The site on this peptidase M23 domain-containing protein from Duncaniella dubosii poses a mixed chemical problem: its β-strands expose nonpolar side chains beside a rim rich in arginine. A binder covering it meets greasy and charged surface within a few helical turns.

Target sequence: MASAKATTHKAASTDADALSGSFASNKGKLLFPVNGKYKIVRPFGRQPHPTLRHVETDNSGIDIEVAPGSTARSIFAGTVSAIFKQDGFNSIVMIRHGRYISIYAGLGSVSVRSGDYVKAGHTLGIIHSDPDDSDRTILHFEIRNERQKLNPSQWVR

Starting minibinder: QVIDDEEEFEELIEILIEIMIQAKGGSSVKDTMKELEKALKKFRRKYRKKRKKKKGKEEEEEEEEEEEEEEEEE

Here is the predicted structure of the unmutated complex.
């Protein structure tokens, strides 16, 4: 039956398209990637460096300061599509939401595996606290539409 | 400088993004994925060397050759 093969492929494509559309229709309403009190310490885009005059930063996402021990969580339903780990490097988790990608960097430990399906609010790991900087705890968070960088503050609540 | 760390992070993110996009792209992606994995391996090696090289100059005689990839041709 030729229709059985088409049905399987069509269902997978339809699910990805639906997830992309659902993500887009939730612009400004997506779950924030951390729980509890937070402070955005570096906003999206080009900004003057906070301490060095004549130096600009160009943030591909936002940097969010939280209390030590805080966790990162998925902002929406999706699939864990990439995890980067290396000794001495704070880990990175990437989640695909159809055509959109959310990126969670600065993790001291990761509690998901590549290929996992997650719901909004699913814990991804514990954000690293820097013992050499008063246990400062900062998540670097990005949202992309494929390769296009998006301003996360316009997407999350 | 501080900017160098940001540039290195951005390079890594771009490699990872391309891996994810190419993994979605279909059956003829295998060679591209192999190149991306090599780029990632190179990034990991460069990062390790930079961390060892915090101060002072280190003699750079350590060249880890790529794993035997030129000996397997078809």
């Amino acid at each position: 039956m030729a229709s059985a093969k088409a049905t399987t492929h069509k269902a997978a494509s339809t699910d990805a398209d639906a997830l992309s559309g659902s993500f887009a229709s939730n612009k400004g309403k997506l779950l924030f990637p951390v729980n509890g009190k937070y402070k955005i310490v570096r906003p999206f885009g080009r900004q003057p460096h906070p301490t060095l005059r004549h130096v600009e930063t160009d943030n591909s996402g936002i940097d969010i300061e939280v209390a030590p021990g805080s966790t990162a969580r998925s902002i929406f339903a999706g699939t864990v599509s990439a995890i980067f780990k290396q000794d001495g490097f704070n880990s990175i988790v990437m989640i695909r939401h159809g055509r959109y990608i959310s990126i969670y960097a600065g993790l001291g430990s990761v509690s998901v595996r590549s290929g996992d399906y997650v719901k909004a609010g699913h814990t991804l790991g514990i954000i690293h606290s820097d013992p050499d900087d008063s246990d400062r705890t900062i998540l670097h968070f990005e949202i992309r539409n494929e390769r296009q960088k998006l301003n996360p503050s316009q997407w999350v609540r | 400088q501080v900017i160098d760390d940001e540039e290195e992070f951005e390079e890594l993110i771009e490699i990872l993004i391309e891996i994810m996009i190419q993994a979605k792209g279909g059956s003829s992606v295998k060679d591209t994925m192999k190149e991306l994995e090599k780029a990632l391996k190179k990034f990991r090696r460069k990062y390790r060397k930079k961390r060892k090289k915090k101060k002072g100059k280190e003699e750079e005689e350590e060249e880890e050759e790529e794993e035997e990839e030129e000996e397997e041709e078809e």

All structures and outcomes here are computed, not measured.

Initially, the binder's first helix lays Phe9, Leu12, Ile13, Leu16, Ile17 and Met20 across the strands, while its glutamates pair with the basic rim. Its second helix covers target Phe84. Mutations always refer to the binder, and each design is built on and compared with the template, the best design so far.

## Design 1

V2I/F9N/M20F/R44K is predicted to be a worse binder than the template. No reliable pose emerges, so only the old contacts offer clues. Binder Phe9 lies against target Ile92, Ala105 and His140, binder Met20 against target Met94 and Ile101, and binder Arg44 hydrogen-bonds to target Gln86. Polar asparagine or a rigid ring may suit those nonpolar surfaces poorly, but the effects are inseparable.

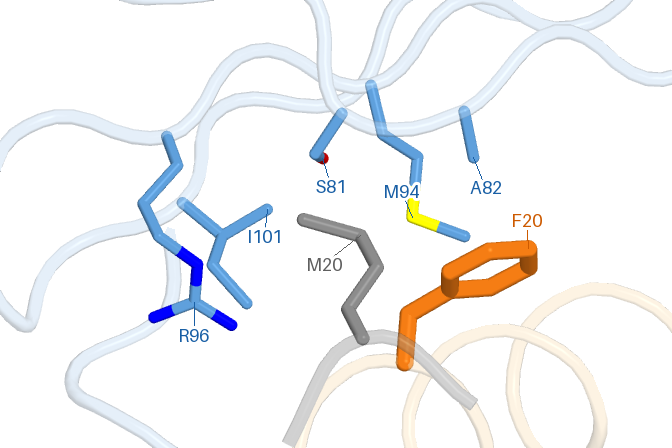
M20F beside target Ser81, Met94, Arg96 and Ile101, with the old side chain gray, the new one orange and target residues blue. Each close-up shows one of several predicted models, with close polar atoms joined by dashes; the discussion ignores those that don't recur across predictions.

## Design 2

With L12A/E18D/F43W/R51Q, modelled binding is likely looser, and the pose is uncertain. Alanine would shrink binder Leu12's cover of target Phe84, Phe89 and Ile92, while aspartate shortens the acid reaching target Arg147. The other mutations alter side chains resting on target Phe84 and Gly88.

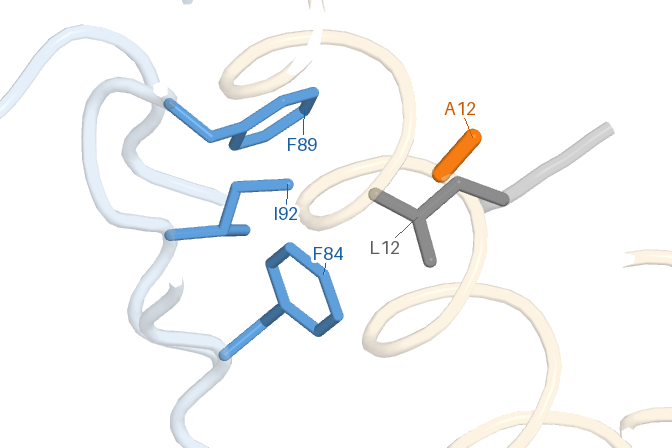
L12A laid onto the template's pose, near target Phe84, Phe89 and Ile92.

## Design 3

Following G26K/V29E, predicted affinity increases, and this becomes the template. Neither loop position 26 nor position 29 in the second helix holds a target contact, before or after. The pose shifts, but direct contacts do not explain the gain.

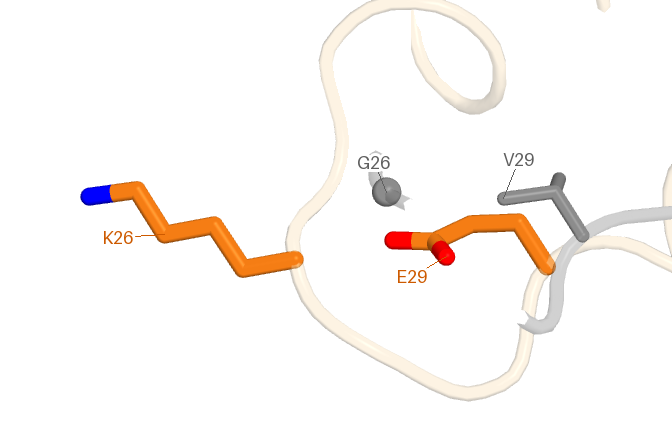
V29E and G26K, with no target residue near enough to draw.

## Design 4

Consider I3M/F9Y/E10K/E37Q, which tends to leave computed binding alone. In a shifted pose, binder Tyr9 retains target Ile92 and Ala105 and hydrogen-bonds to the target's Asn90 backbone. Binder Lys10 trades salt bridges with target Arg144 and Lys149 for a hydrogen bond to the target's Asp58 backbone. Binder Met3 moves toward target Pro50, and Gln37 stays free. Gains and losses may cancel; the template stands.

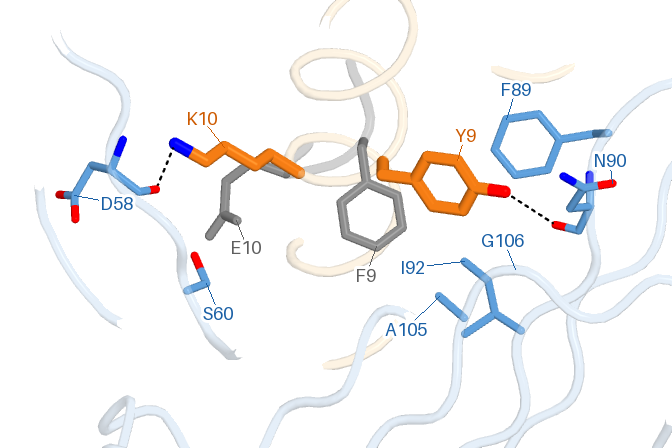
F9Y and E10K among target Asp58, Ser60, Phe89, Asn90, Ile92 and Ala105.

## Design 5

I13V/I21V strengthens the predicted interaction and is carried forward. Binder Val13 keeps target Met94 but releases Ile92 and Ile103, while binder Val21 still meets target Glu146 and Arg147. Binder Glu10 loses its salt bridges but also escapes the like charge of target Glu142. Smaller side chains may let the helix settle more comfortably.

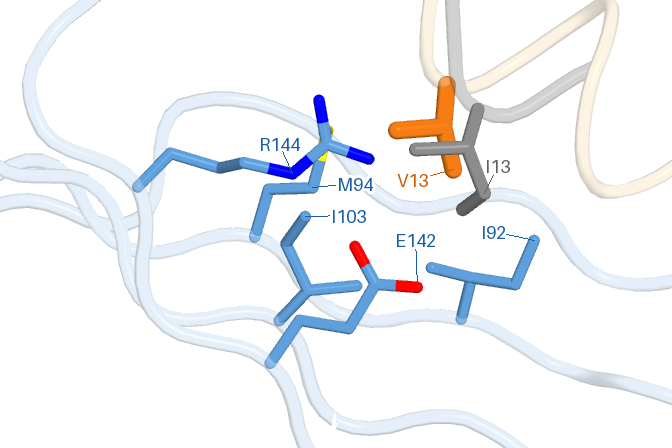
I13V near target Ile92, Met94, Ile103, Glu142 and Arg144.

## Design 6

I17T/E18D is predicted to be a far worse binder, with no dependable pose. In the template, binder Ile17 nestles among target Met94, Ile101, Arg144 and Arg147, and binder Glu18 pairs with that last arginine. Threonine would bring a hydroxyl into largely nonpolar packing, and aspartate may fall short of its partner.

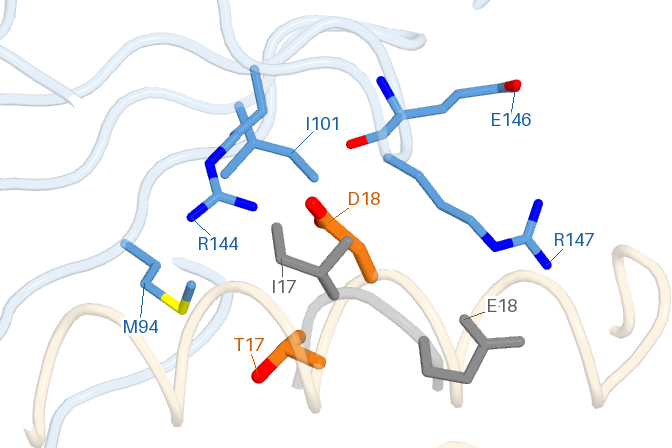
I17T and E18D laid onto the template's pose, near target Met94, Ile101, Arg144 and Arg147.

## Design 7

With V2L/L12Y/V13D/M20Y, modelled binding is likely much looser, and the binder cannot be placed reliably. Binder Asp13 would bury a charge against target Met94, which is usually costly. The tyrosines may also crowd target Phe84 and the surface around Ile101, previously met by binder Leu12 and Met20.

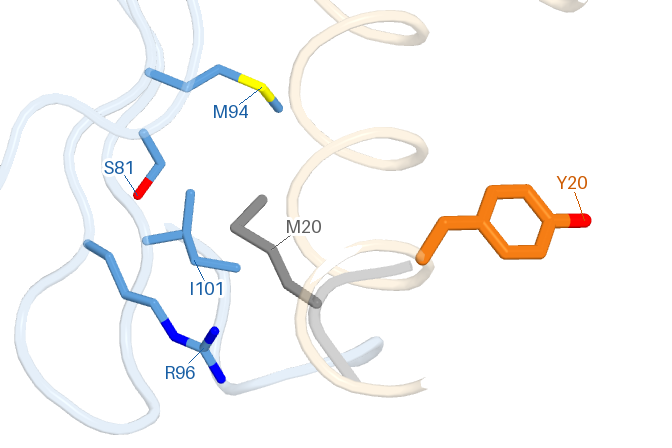
M20Y laid onto the template's pose, beside target Ser81, Met94, Arg96 and Ile101.

## Design 8

Predicted affinity rises following E6R/K24R/S27K/M33I, making this the template. Binder Arg24 keeps lysine's salt bridge to target Glu146, adds one to target Asp17 and leans on target Arg99 despite their like charges. Binder Arg6 gains target Phe89, though it sits near target Arg42. Binder Ile33 keeps target Ser114 but loses Ser81, and binder Lys27 stays free. Arginine's broad, flat head suits both pairing and packing, but no single mutation can be credited.

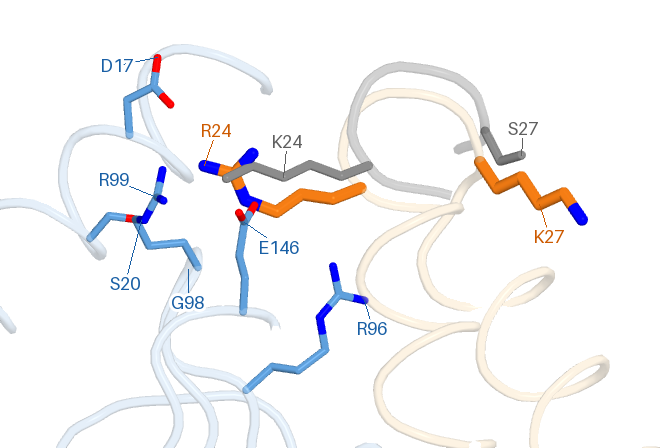
K24R and S27K with target Asp17, Arg96, Arg99 and Glu146.

## Design 9

Consider L12I/V21M/I33A/L36Q, which tends to worsen computed binding greatly and leaves the pose unresolved. The template's Leu12 meets target Phe84, its Val21 meets target Glu146 and Arg147, and its Ile33 and Leu36 meet target Ser114 and Ser81. Changing shape, size and polarity together probably disturbs both helices' fit.

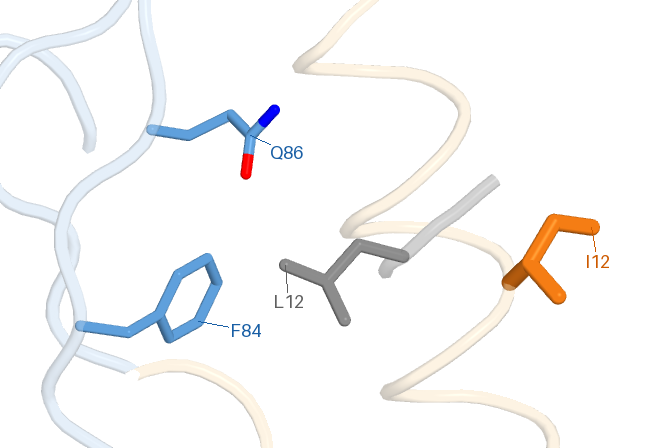
L12I laid onto the template's pose, beside target Phe84 and Gln86.

## Design 10

E10R/K41R leaves the predicted interaction about the same and is not kept. Binder position 10 only grazes target Ser60 with either charge, and position 41 has no steady partner, which may explain the indifference. New contacts between the binder's N-terminus and target Val55 and Glu56 bring no evident benefit.

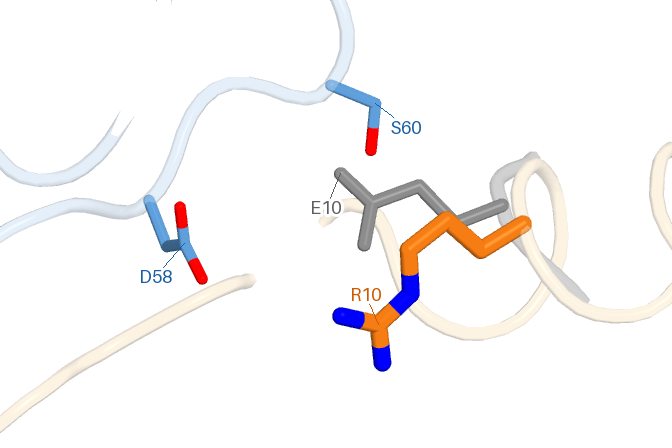
E10R near target Asp58 and Ser60.

## Design 11

R6E/I17T/E18D/L40I is expected to be a much poorer binder, and yields no trustworthy pose. The mutations at 6 and 40 alter side chains touching target Phe89 and Phe84. I17T/E18D recurs from design 6, again suggesting that packing on target Met94 and Ile101, the salt bridge to target Arg147, or both are important.

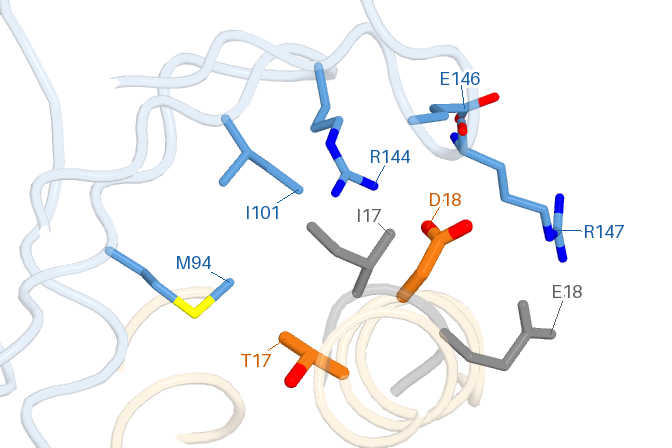
I17T and E18D laid onto the template's pose, among target Met94, Ile101, Glu146 and Arg147.

## Design 12

With I33K/L40W, modelled binding is likely far looser, without a reliable pose. Lysine puts a charge where binder Ile33 rests on target Ser114, and tryptophan adds bulk where binder Leu40 meets target Phe84. This design alone cannot separate the two.

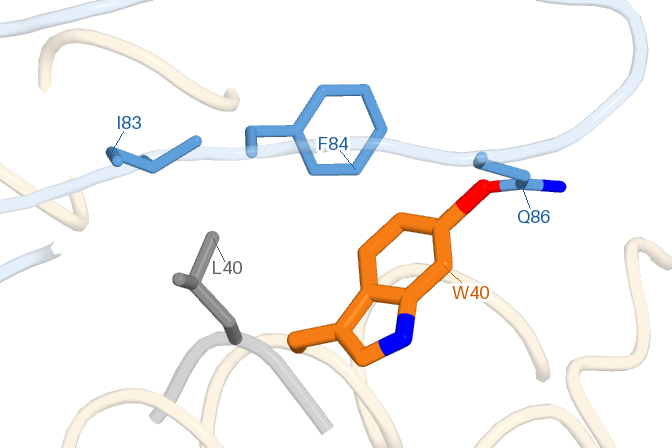
L40W near target Ile83, Phe84 and Gln86.

## Design 13

Following Q22D/L40W, predicted affinity is maintained, and the template stays. Binder Asp22 turns a glancing contact with target Arg147 into a salt bridge. Binder Trp40 covers target Phe84 and Lys85, while binder Leu12 loses its hold on that phenylalanine. Since tryptophan can fit, I33K looks the likelier problem in design 12, although Asp22 could be compensating here.

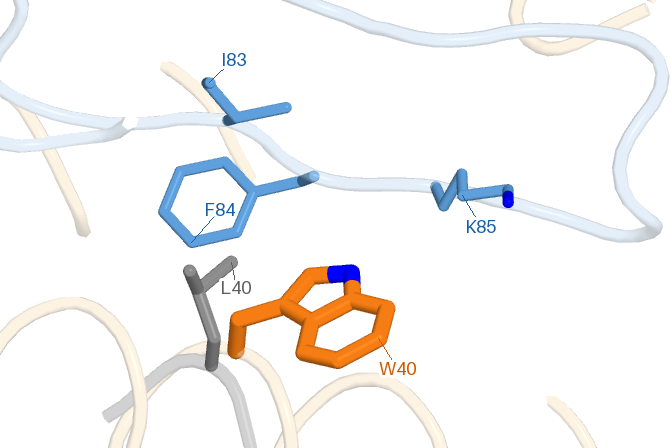
L40W beside target Ile83, Phe84 and Lys85.

## Design 14

Consider R6S/L40I, which tends to leave computed binding unchanged and is not adopted. Binder Ser6 gives up target Phe89 but avoids the repulsion from target Arg42, and binder Ile40 still meets target Phe84. Both positions appear tolerant, pointing further toward I17T/E18D in design 11.

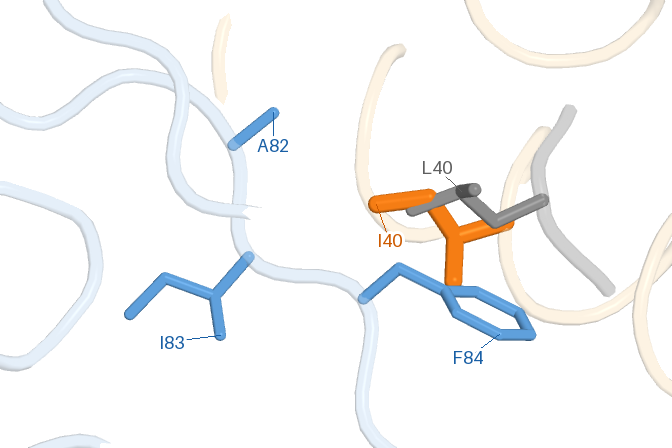
L40I beside target Ala82, Ile83 and Phe84.

## Design 15

L16M/M20S leaves the predicted interaction roughly where it is, so the template holds. Binder Met16 keeps target Met94 but loses Phe84, and binder Ser20 merely brushes target Met94 and Ile101, which methionine covers. New contacts from binder Val2 and Ile3 to target Asn90, Ile138 and His140 may offset the lost packing.

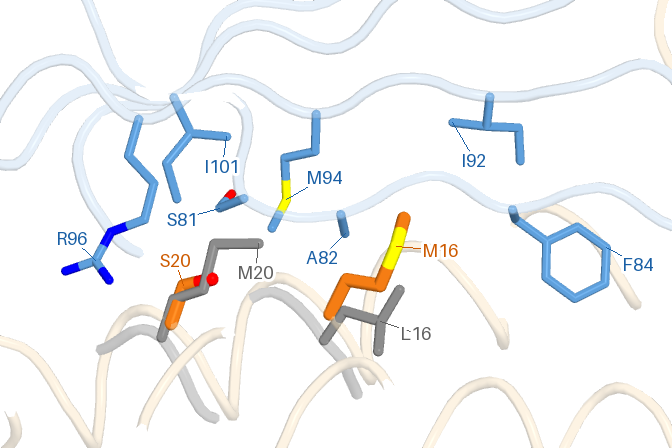
M20S and L16M near target Ser81, Phe84, Met94, Arg96 and Ile101.

## Design 16

E8L/L16W/I17W/M20W is predicted to be a far worse binder. The pose shifts: binder Trp16 takes over target Ser81, Met94 and Ile101, while binder Trp17 and Trp20 move out to target Glu146, Arg147 and Arg96. Binder Leu8 gains target Phe84 and Phe89, but binder Glu14 loses its salt bridge to target Arg144. Together, the tryptophans seem too bulky for the original seating.

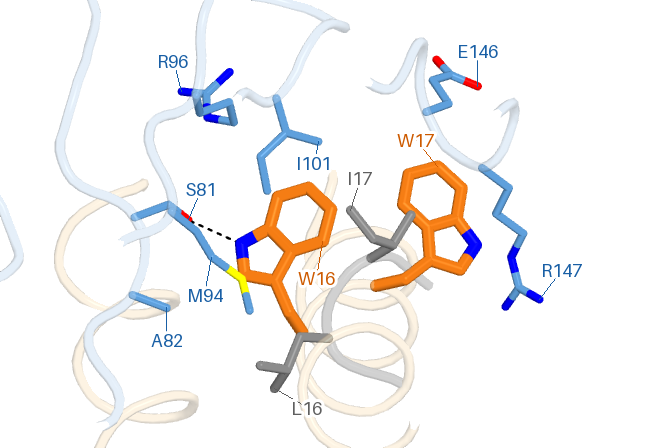
L16W and I17W among target Ser81, Met94, Ile101, Glu146 and Arg147.

## Design 17

With L12H/V13L/I17A/F43V, modelled binding is likely much looser. Binder His12 lets go of target Phe84, and binder Ala17 touches target Arg144 instead of Met94 and Ile101. Binder Leu13 picks up target Ile92, while Val43 has no stable partner. Lost nonpolar cover at 12 and 17 is a plausible cause.

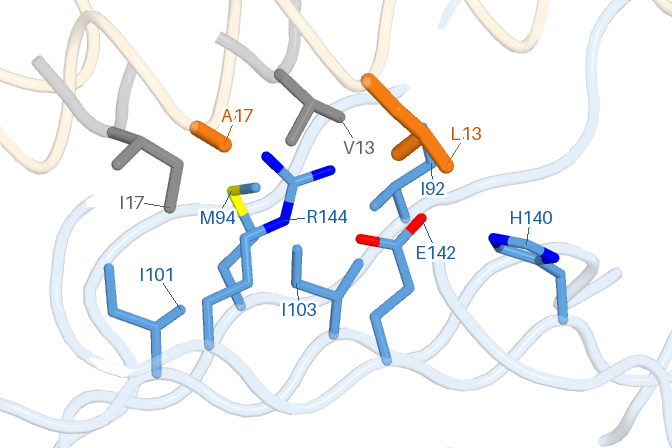
I17A and V13L near target Ile92, Met94, Ile101, Ile103 and Arg144.

## Design 18

Predicted affinity decreases following L12G/Q22K. Binder Gly12 scarcely reaches target Phe84, and binder Phe9 takes up that ring while leaving target Ala105 and His140. Binder Lys22 loses glutamine's faint contact with target Arg147. Glycine may both open a gap and loosen the helix, though charge repulsion at 22 could contribute.

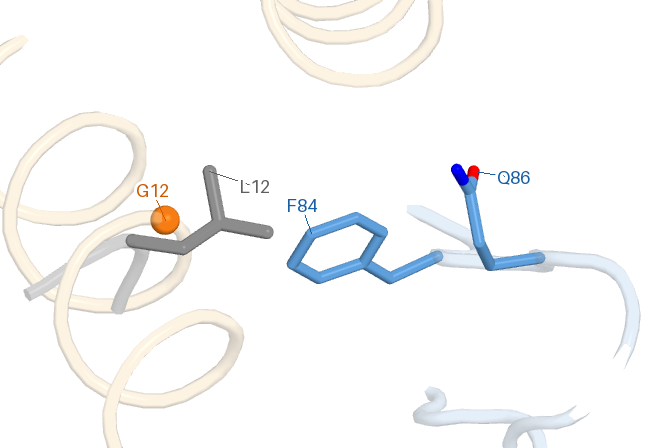
L12G beside target Phe84 and Gln86.

## The final design

The best design is design 8, which accumulates G26K/V29E, I13V/I21V and E6R/K24R/S27K/M33I. It is predicted to bind far better than the start, with a confidently modelled interface.

Final sequence: QVIDDREEFEELVEILIEIMVQARGKKSEKDTIKELEKALKKFRRKYRKKRKKKKGKEEEEEEEEEEEEEEEEE

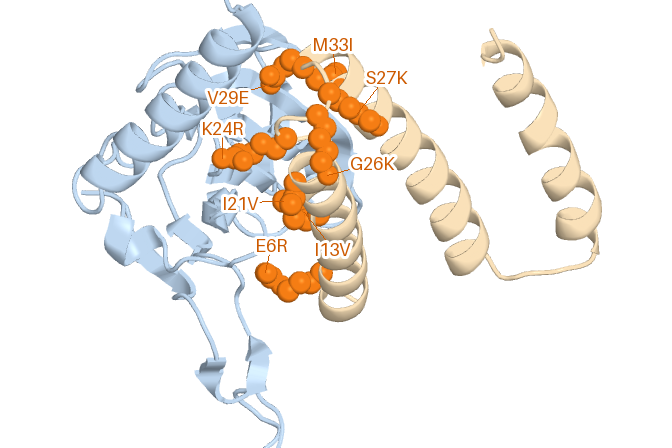
The final complex, with the target pale blue, the binder pale orange and side chains differing from the start as orange spheres.

## What the target wants

The predictions favor a helix with a nonpolar face of moderate bulk. Binder Leu12 covers target Phe84, and binder Ile17 covers target Met94 and Ile101. Every design replacing either fares worse, though neither is changed alone. Around them, the favored binder has an aromatic ring at 9 against target Ile92 and Ala105, valines at 13 and 21, and leucine or methionine at 16.

At the rim, the predictions favor long, complementary charges: binder Glu14 and Glu18 for target Arg144 and Arg147, and binder Arg24 for target Asp17 and Glu146. The second helix contributes nonpolar side chains at 33, 36 and 40. Binder positions 6, 10 and 40 allow some variety, and 20 accepts serine alongside L16M.

The changes to avoid, all inferred from combined mutations, are small or polar residues at 12 and 17, charge at 13 or 33, a shortened acid at 18, and aromatic bulk at 20.